# Mutating a minibinder against a rhodanese-like domain

The target, a rhodanese-like domain-containing protein from Culicoidibacter larvae: MTIQDVLRHIESASTNDAELIDVREKDEFEAGHVPGSRNVPLMGVLLNPDNFFDKAKTYYLICESGGRSLCGAEHLHELGFQVINVLGGMEAYWNYIGKRSQA

The starting binder, 80 residues long: SLEEIVKELKKKLKKEKNPIDRGAILYQLYRAYYYSDDPDKYKKESEKYFNEAIKILSKAYDVDEEELKDAVLKRRKKFQ

Structure prediction before any mutation:
Amino acid sequence: MTIQDVLRHIESASTNDAELIDVREKDEFEAGHVPGSRNVPLMGVLLNPDNFFDKAKTYYLICESGGRSLCGAEHLHELGFQVINVLGGMEAYWNYIGKRSQA
Amino acid sequence: SLEEIVKELKKKLKKEKNPIDRGAILYQLYRAYYYSDDPDKYKKESEKYFNEAIKILSKAYDVDEEELKDAVLKRRKKFQ
Repeated sequence: MTIQDVLRHIESASTNDAELIDVREKDEFEAGHVPGSRNVPLMGVLLNPDNFFDKAKTYYLICESGGRSLCGAEHLHELGFQVINVLGGMEAYWNYIGKRSQA
Repeated sequence: SLEEIVKELKKKLKKEKNPIDRGAILYQLYRAYYYSDDPDKYKKESEKYFNEAIKILSKAYDVDEEELKDAVLKRRKKFQ
């Protein structure tokens, strides 16, 4: 699912129906992230998923280029969570924002 | 194809220096072999990359190697 599709879907969702999760480390998140996203580093996803996620919600996972978020999404999916990997990660997000600014 | 996926993942692994990202790539290599059309043929590769992924991720996060391994294997056991 592309970043554009994810942002559109989250904008249309109610407060607790869908959420964008940034699985990068805290320092990466603090240096710049998609507004409204929540930071859950990959180790939290792998070791303690029930602390951060509810099986009733849909989660879109993003990282820098898609590798860490795919790892986390596959793990959560096999545990029965509703998860979708954001293709291209933050790299795709910055490119999307850059194109929108130049238009 | 499995061969193209593995080639691309190994290329990424060679260039990646961040231990968490290296661990994620190793985990993807494990999955590529484990869920291939002929997993018994690639069992040694699958086990190798799984163990390497667990080792590097557990070190990067300073967590017990067996604790991480058990968390990941509980996922596999659930879907077997």

The site combined a hydrophobic patch on the target (M43, L46, L47, C71, L79) with polar and charged residues (E25, R68, E74, H75, E78). The binder's helix 2 faced target E25, R68, C71, E74 and E78, while helices 3 and 4 and their connecting loop reached from E25 and M43 to L79.

Every structure and outcome here was computed, and none was measured. Each design added mutations to the best binder so far, called the reference, and was compared with it.

## Helix 4 and its neighbors

Design 1 combined Y61L and R75Q, and predicted binding was weaker. Binder Y61 had hydrogen-bonded to target E25 and rested against M43, while binder R75 had touched target H75 and L79. Leucine cannot make that hydrogen bond, but the modelled pose was too uncertain to show what either replacement did.

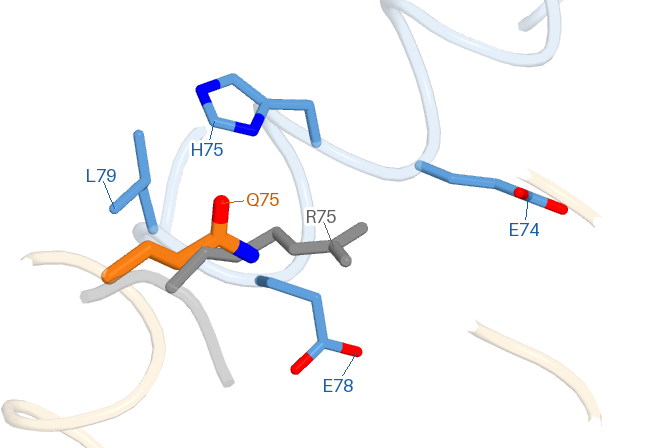
R75Q near target E74, H75, E78 and L79, with the old side chain in gray, the new one in orange and target residues in blue. The close-ups each come from a single predicted structure, whose polar contacts are dashed; the text follows the consensus of the predictions, so the two can differ.

With A24Y and F79K, design 2 had much stronger predicted binding. Alanine 24 had touched only target R68; the larger tyrosine also reached L42 and hydrogen-bonded to the M43 backbone. Lysine 79 gave up phenylalanine's contacts with target E78 and L79. The binder shifted, losing some helix 2 packing against target R68 and E74. The tyrosine may explain the gain, though it was not tested alone. This became the reference.

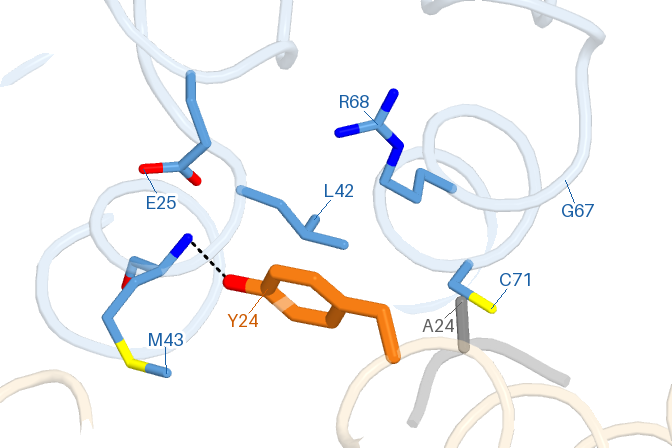
A24Y among target L42, M43, G67, R68 and C71.

Design 3, carrying I20V and K74M, left predicted binding essentially unchanged. The shorter valine lost contact with target E25. Methionine kept lysine's packing against target E78 and L79 without the salt bridge to E78, suggesting that neither lost interaction was critical here. The reference was retained.

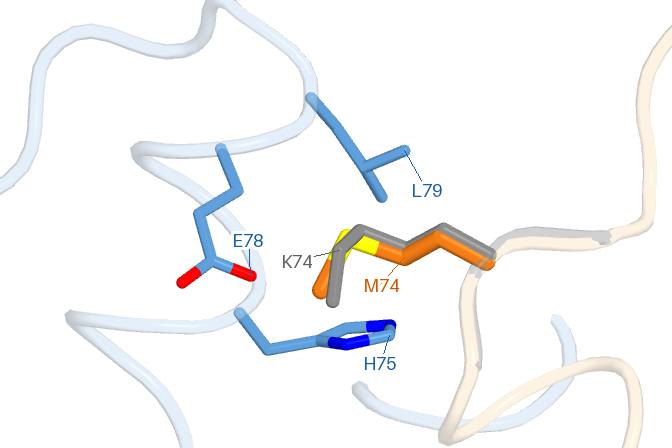
K74M beside target H75, E78 and L79.

A71F and K78F made predicted binding much weaker in design 4. Binder A71 had sat against target L47, whereas K78 had no stable partner. Phenylalanine may have been too bulky for position 71, but no reliable pose emerged to check this.

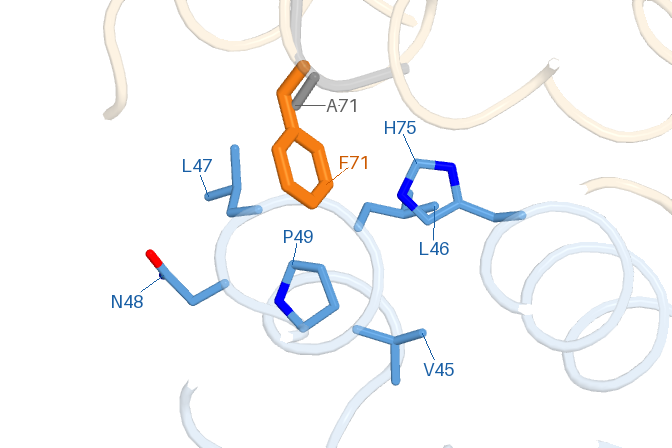
A71F, overlaid on the earlier pose, near target L46, L47 and H75.

## Helices 2 and 3 and the loop at position 63

Design 5 introduced D40K, L57F and Y61V, and predicted binding was much weaker. Binder D40 had made no lasting target contact, L57 had grazed target M43, and Y61 had engaged E25 and M43. The new complex could not be placed with confidence, leaving the cause open.

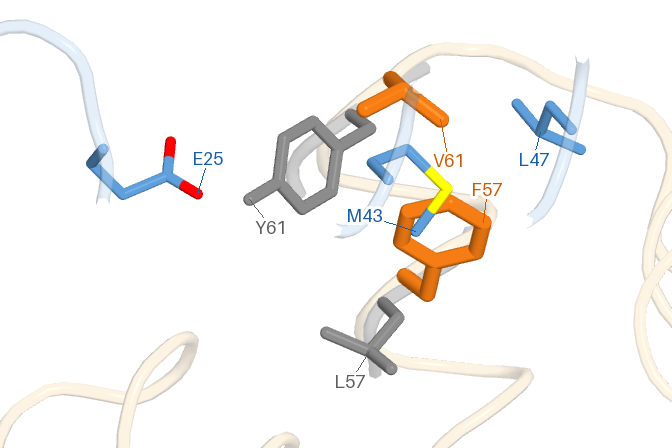
Y61V and L57F, overlaid on the earlier pose, near target E25, M43 and L47.

For design 6, with K12Y, Y27F and V63A, predicted binding was also far weaker. Binder K12 had brushed target S65, Y27 had lain against C71, and V63 against L47. Trimming valine could have reduced hydrophobic coverage, although the uncertain pose did not reveal which mutation mattered.

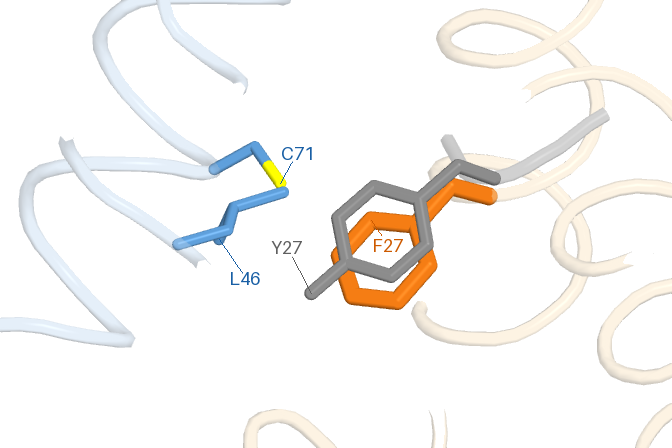
Y27F beside target L46 and C71.

Y24V, R75A and K78A gave design 7 stronger predicted binding. Valine 24 traded tyrosine's contacts with target L42 and M43 for packing against G67, while keeping R68. Binder R75 and K78 had lacked steady partners; now A75 nestled against target H75 and L79, and A78 grazed E78 and L79.

The binder shifted again: its I20 regained target R68, R31 packed against target E74, and Q28 hydrogen-bonded to that glutamate. Smaller side chains may together have allowed a closer fit. This design became the reference.

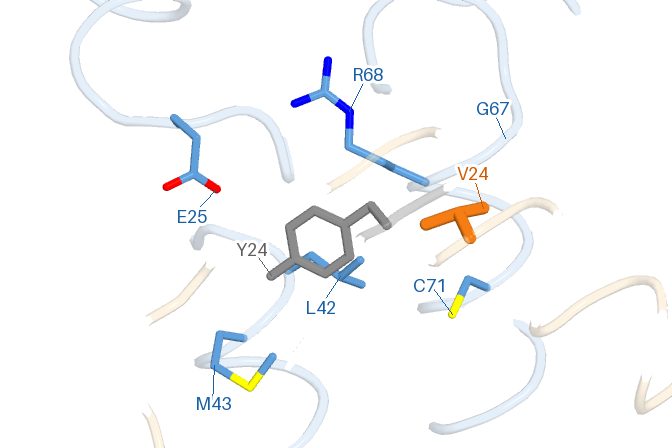
Y24V among target L42, M43, G67, R68 and C71.

## Around the acidic pair E74 and E78

Design 8 paired R31D with V63F, and predicted binding was much weaker. Arginine 31 had formed salt bridges with target E74 and E78; aspartate instead put a negative charge beside E74, a likely source of repulsion. Phenylalanine 63 kept target L47 but lost M43, and binder Q28 lost its hydrogen bond. A new salt bridge from binder R76 to target E78 evidently did not compensate.

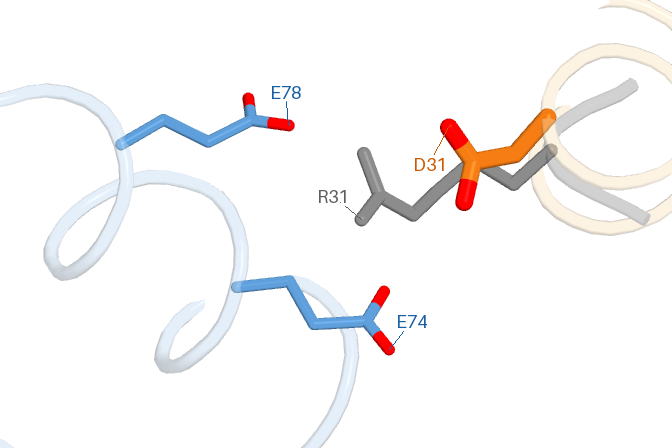
R31D facing target E74 and E78.

Predicted binding was weaker for design 9, which carried Y35H, V63I and V72L. Histidine 35 only skimmed target E78, to which tyrosine had hydrogen-bonded. Isoleucine 63 kept target M43 but lost L47. Leucine 72 reached target L46, yet binder L68 lost both L46 and L47, so the added bulk seemed to displace existing packing.

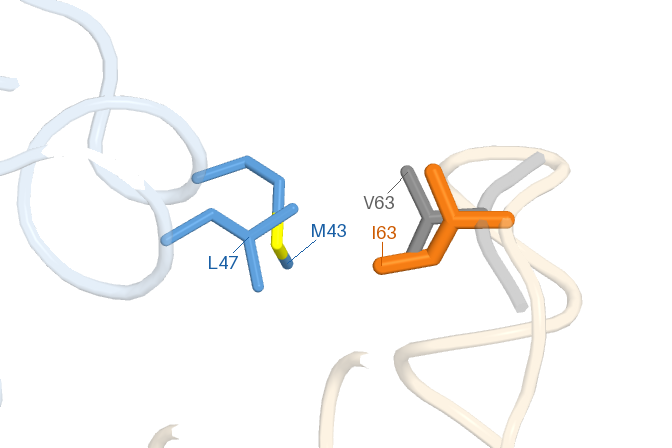
V63I beside target M43 and L47.

Y35F and R76Y left design 10 with much weaker predicted binding. Removing the hydroxyl at position 35 removed its hydrogen bond to target E78, which residue 76 only grazed before and after. Binder E67 also lost target L47, and binder A75 lost target H75. These modest changes did not clearly explain so large an effect.

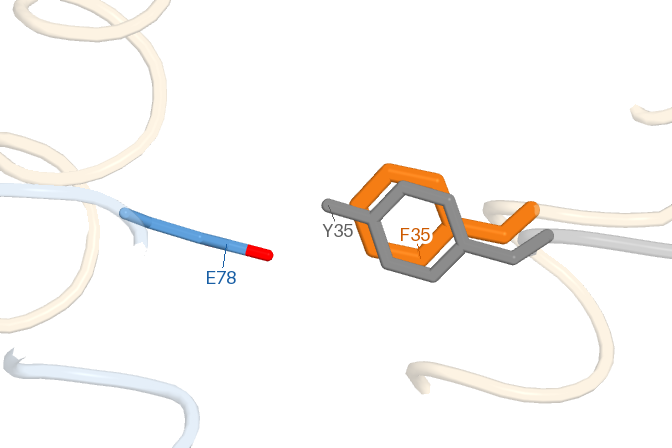
Y35F beside target E78.

In design 11, A75R, R76K and K79F produced weaker predicted binding. None of the new side chains held a steady contact, whereas A75 had met target H75 and L79, and R76 and K79 had touched target E78. Binder K74 gained a salt bridge to E78, but Q28 and Y35 lost their hydrogen bonds. Arginine may have been too long for alanine's niche.

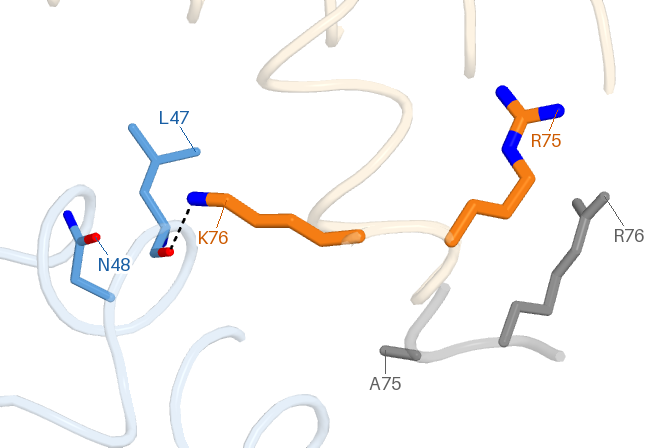
A75R and R76K near target L47 and N48, with the old binder overlaid on the new pose.

Design 12 tried R31H with V63F, and predicted binding was far weaker. Histidine, shorter than arginine and mostly uncharged, still touched target E74 but made neither salt bridge. Phenylalanine 63 again lost target M43. Because designs 8 and 12 shared V63F, neither isolated the cost of replacing R31.

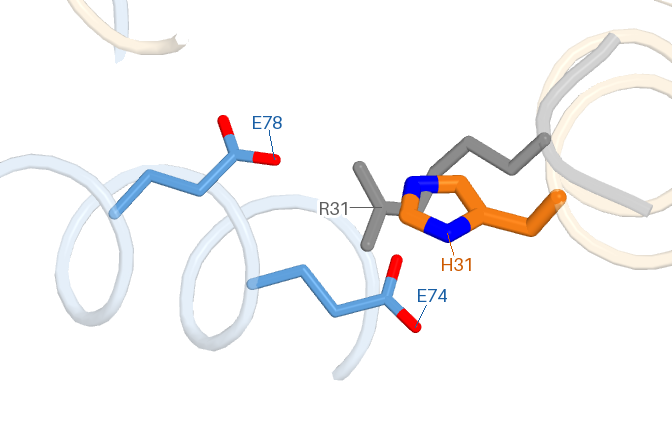
R31H facing target E74 and E78.

## Target R68 and the hydrophobic patch

D21E, V24A and E67R resulted in weaker predicted binding for design 13. Glutamate 21 preserved the salt bridge to target R68, and residue 67 still lay against L47. Alanine 24, however, lost valine's contact with target G67, and binder Q28 exchanged its hydrogen bond to target E74 for packing on L70. Helix 2 may have fitted less snugly.

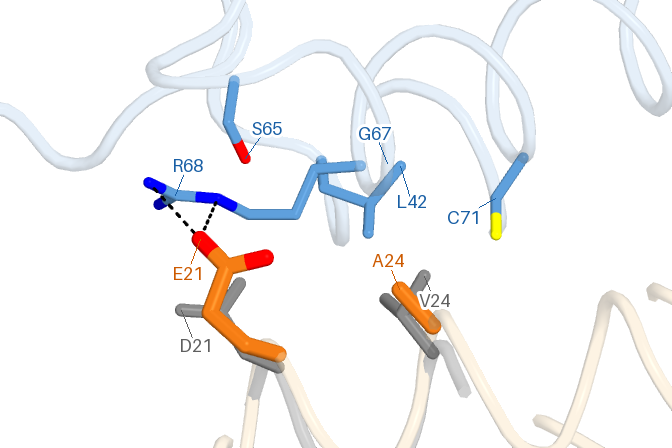
V24A and D21E near target S65, G67, R68 and C71.

Design 14 combined R31H, L68M and A71D, and its predicted binding was much weaker. Binder R31 had bridged the acidic pair, L68 had covered target M43, L46 and L47, and A71 had sat at that patch's edge. No dependable pose was obtained, but losing salt bridges and placing a charge beside leucines are both plausible costs.

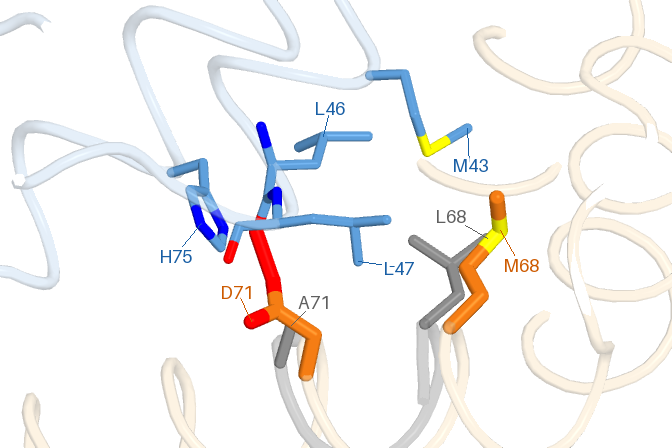
A71D and L68M near target M43, L46, L47 and H75.

With N18D, Y61D and K79F, design 15 showed far weaker predicted binding. Binder N18 had no steady partner, Y61 had engaged target E25 and M43, and K79 had touched target E78. Aspartate 61 might repel E25 and would suit methionine poorly, though the pose was too doubtful to confirm this.

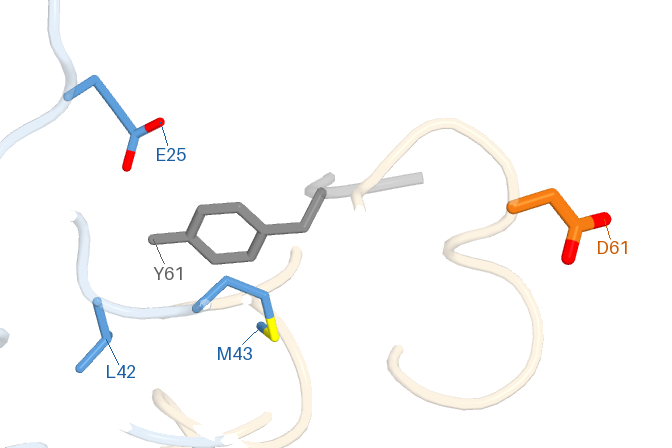
Y61D, overlaid on the earlier pose, near target E25, L42 and M43.

Design 16 carried Q28R, A53T, L57F and Y61V, and predicted binding was stronger. Arginine 28 turned a hydrogen bond with target E74 into a salt bridge. Phenylalanine 57 packed against target L42 and M43, where leucine had only grazed M43. Valine 61 kept M43 but lost E25, and residue 53 stayed off the interface. Binder Y35 lost its hydrogen bond to target E78, and V63 lost M43.

This became the reference. L57F and Y61V had also appeared in design 5, so their effect apparently depended on the surrounding sequence.

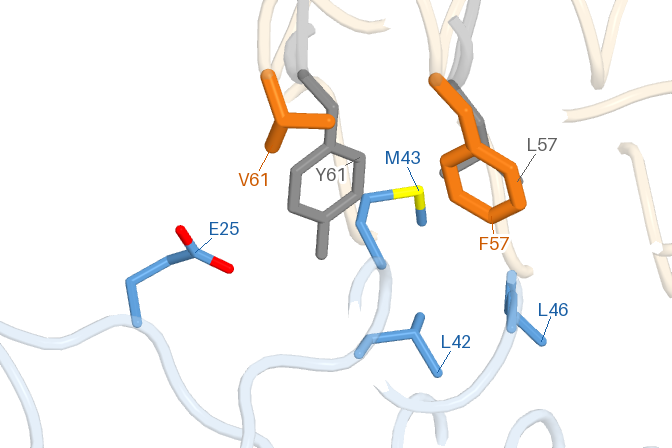
Y61V and L57F beside target E25, L42, M43 and L46.

## The charged contacts and the end of helix 4

D21Q, A75K and A78Y made predicted binding much weaker in design 17, which yielded no trustworthy pose. Neutral glutamine could not maintain aspartate's salt bridge to target R68. The larger residues may also have crowded target H75, E78 and L79, which the alanines had approached.

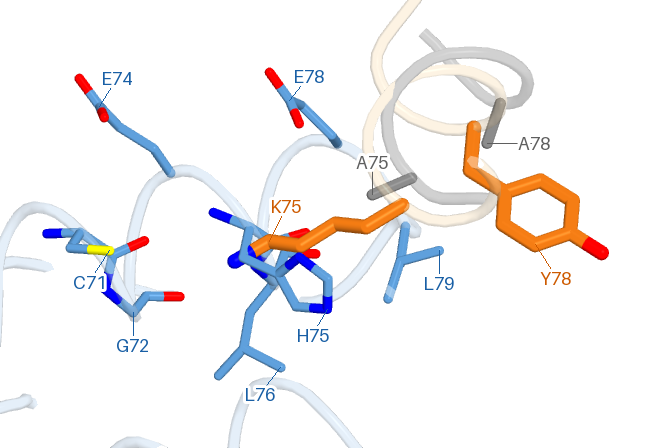
A75K and A78Y, overlaid on the earlier pose, near target H75, E78 and L79.

For design 18, R31Y and K79R, predicted binding was weaker. Tyrosine 31 hydrogen-bonded to target E78 but gave up both of arginine's salt bridges. Arginine 79 added a salt bridge to E78 where lysine had only packed, which apparently was not enough. Binder F57 also lost target L42, and L68 lost M43.

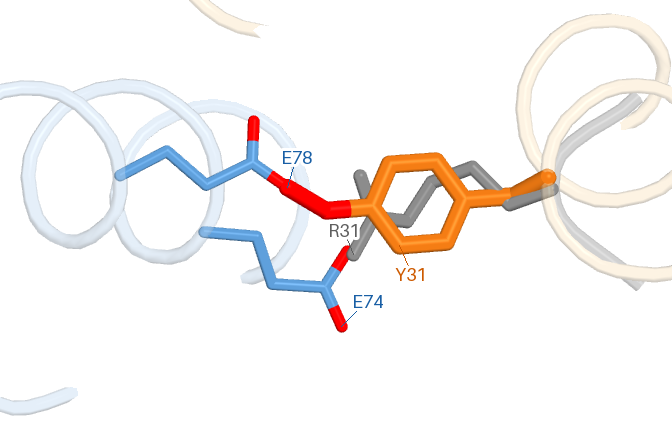
R31Y facing target E74 and E78.

Design 19 brought together D21E, R28Q, E67M and A78V, and predicted binding was far weaker. Residue 21 left target R68 for a hydrogen bond with H75, close to the like-charged E78. Glutamine 28 lost target E74, residue 67 moved from target L47 to E25, and residue 78 from target E78 and L79 to N48 and N51. Such distant new partners suggested that the whole binder had reoriented.

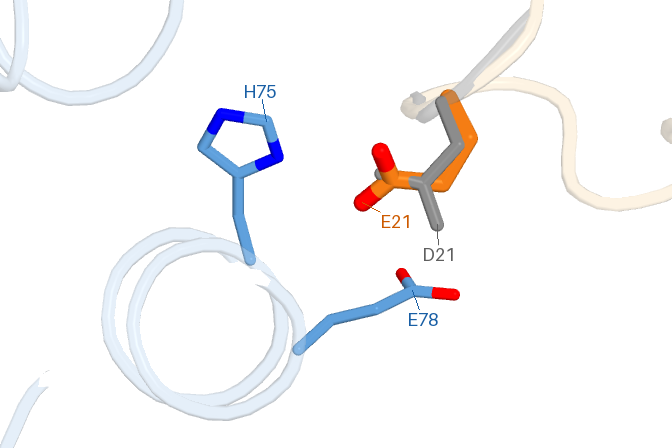
D21E near target H75 and E78, with the old binder overlaid on the new pose.

## What the target favors

Design 16 was the best overall, with a confidently modelled interface and much stronger predicted binding than the start. It carried A24V, Q28R, A53T, L57F, Y61V, R75A, K78A and F79K.

Its sequence: SLEEIVKELKKKLKKEKNPIDRGVILYRLYRAYYYSDDPDKYKKESEKYFNETIKIFSKAVDVDEEELKDAVLKARKAKQ

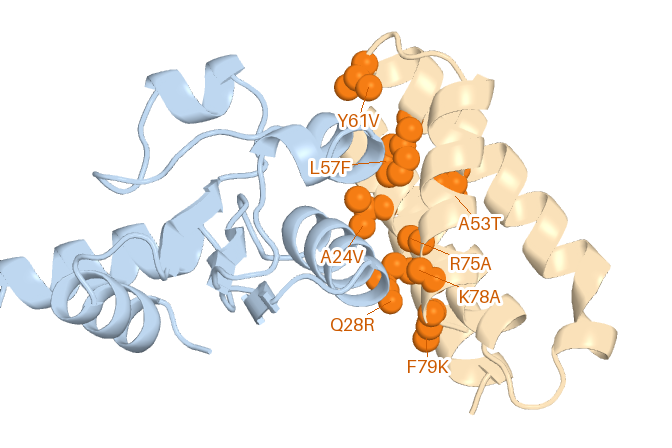
The final complex, with the target in pale blue, the binder in pale orange and side chains that differ from the start as orange spheres.

Since mutations always came in groups, individual preferences remain inferences. The predictions favor complementary charges on helix 2: aspartate at 21 for target R68, arginine at 28 for E74, and arginine at 31 for both E74 and E78. Every design replacing D21 or R31 had weaker predicted binding. Alongside them, binder I20, V24 and Y27 supplied packing across target E25, G67, R68 and C71.

Over target L42, M43, L46 and L47, the predictions favor hydrophobic side chains of matched size: binder F57, V61, V63 and L68. Further along helix 4, they favor alanine at 71, 75 and 78, with binder E67 resting against target L47 and binder K79 against target E78. They disfavor bulk at those alanines, resizing V63, and acidic residues beside the target's glutamates or hydrophobic patch.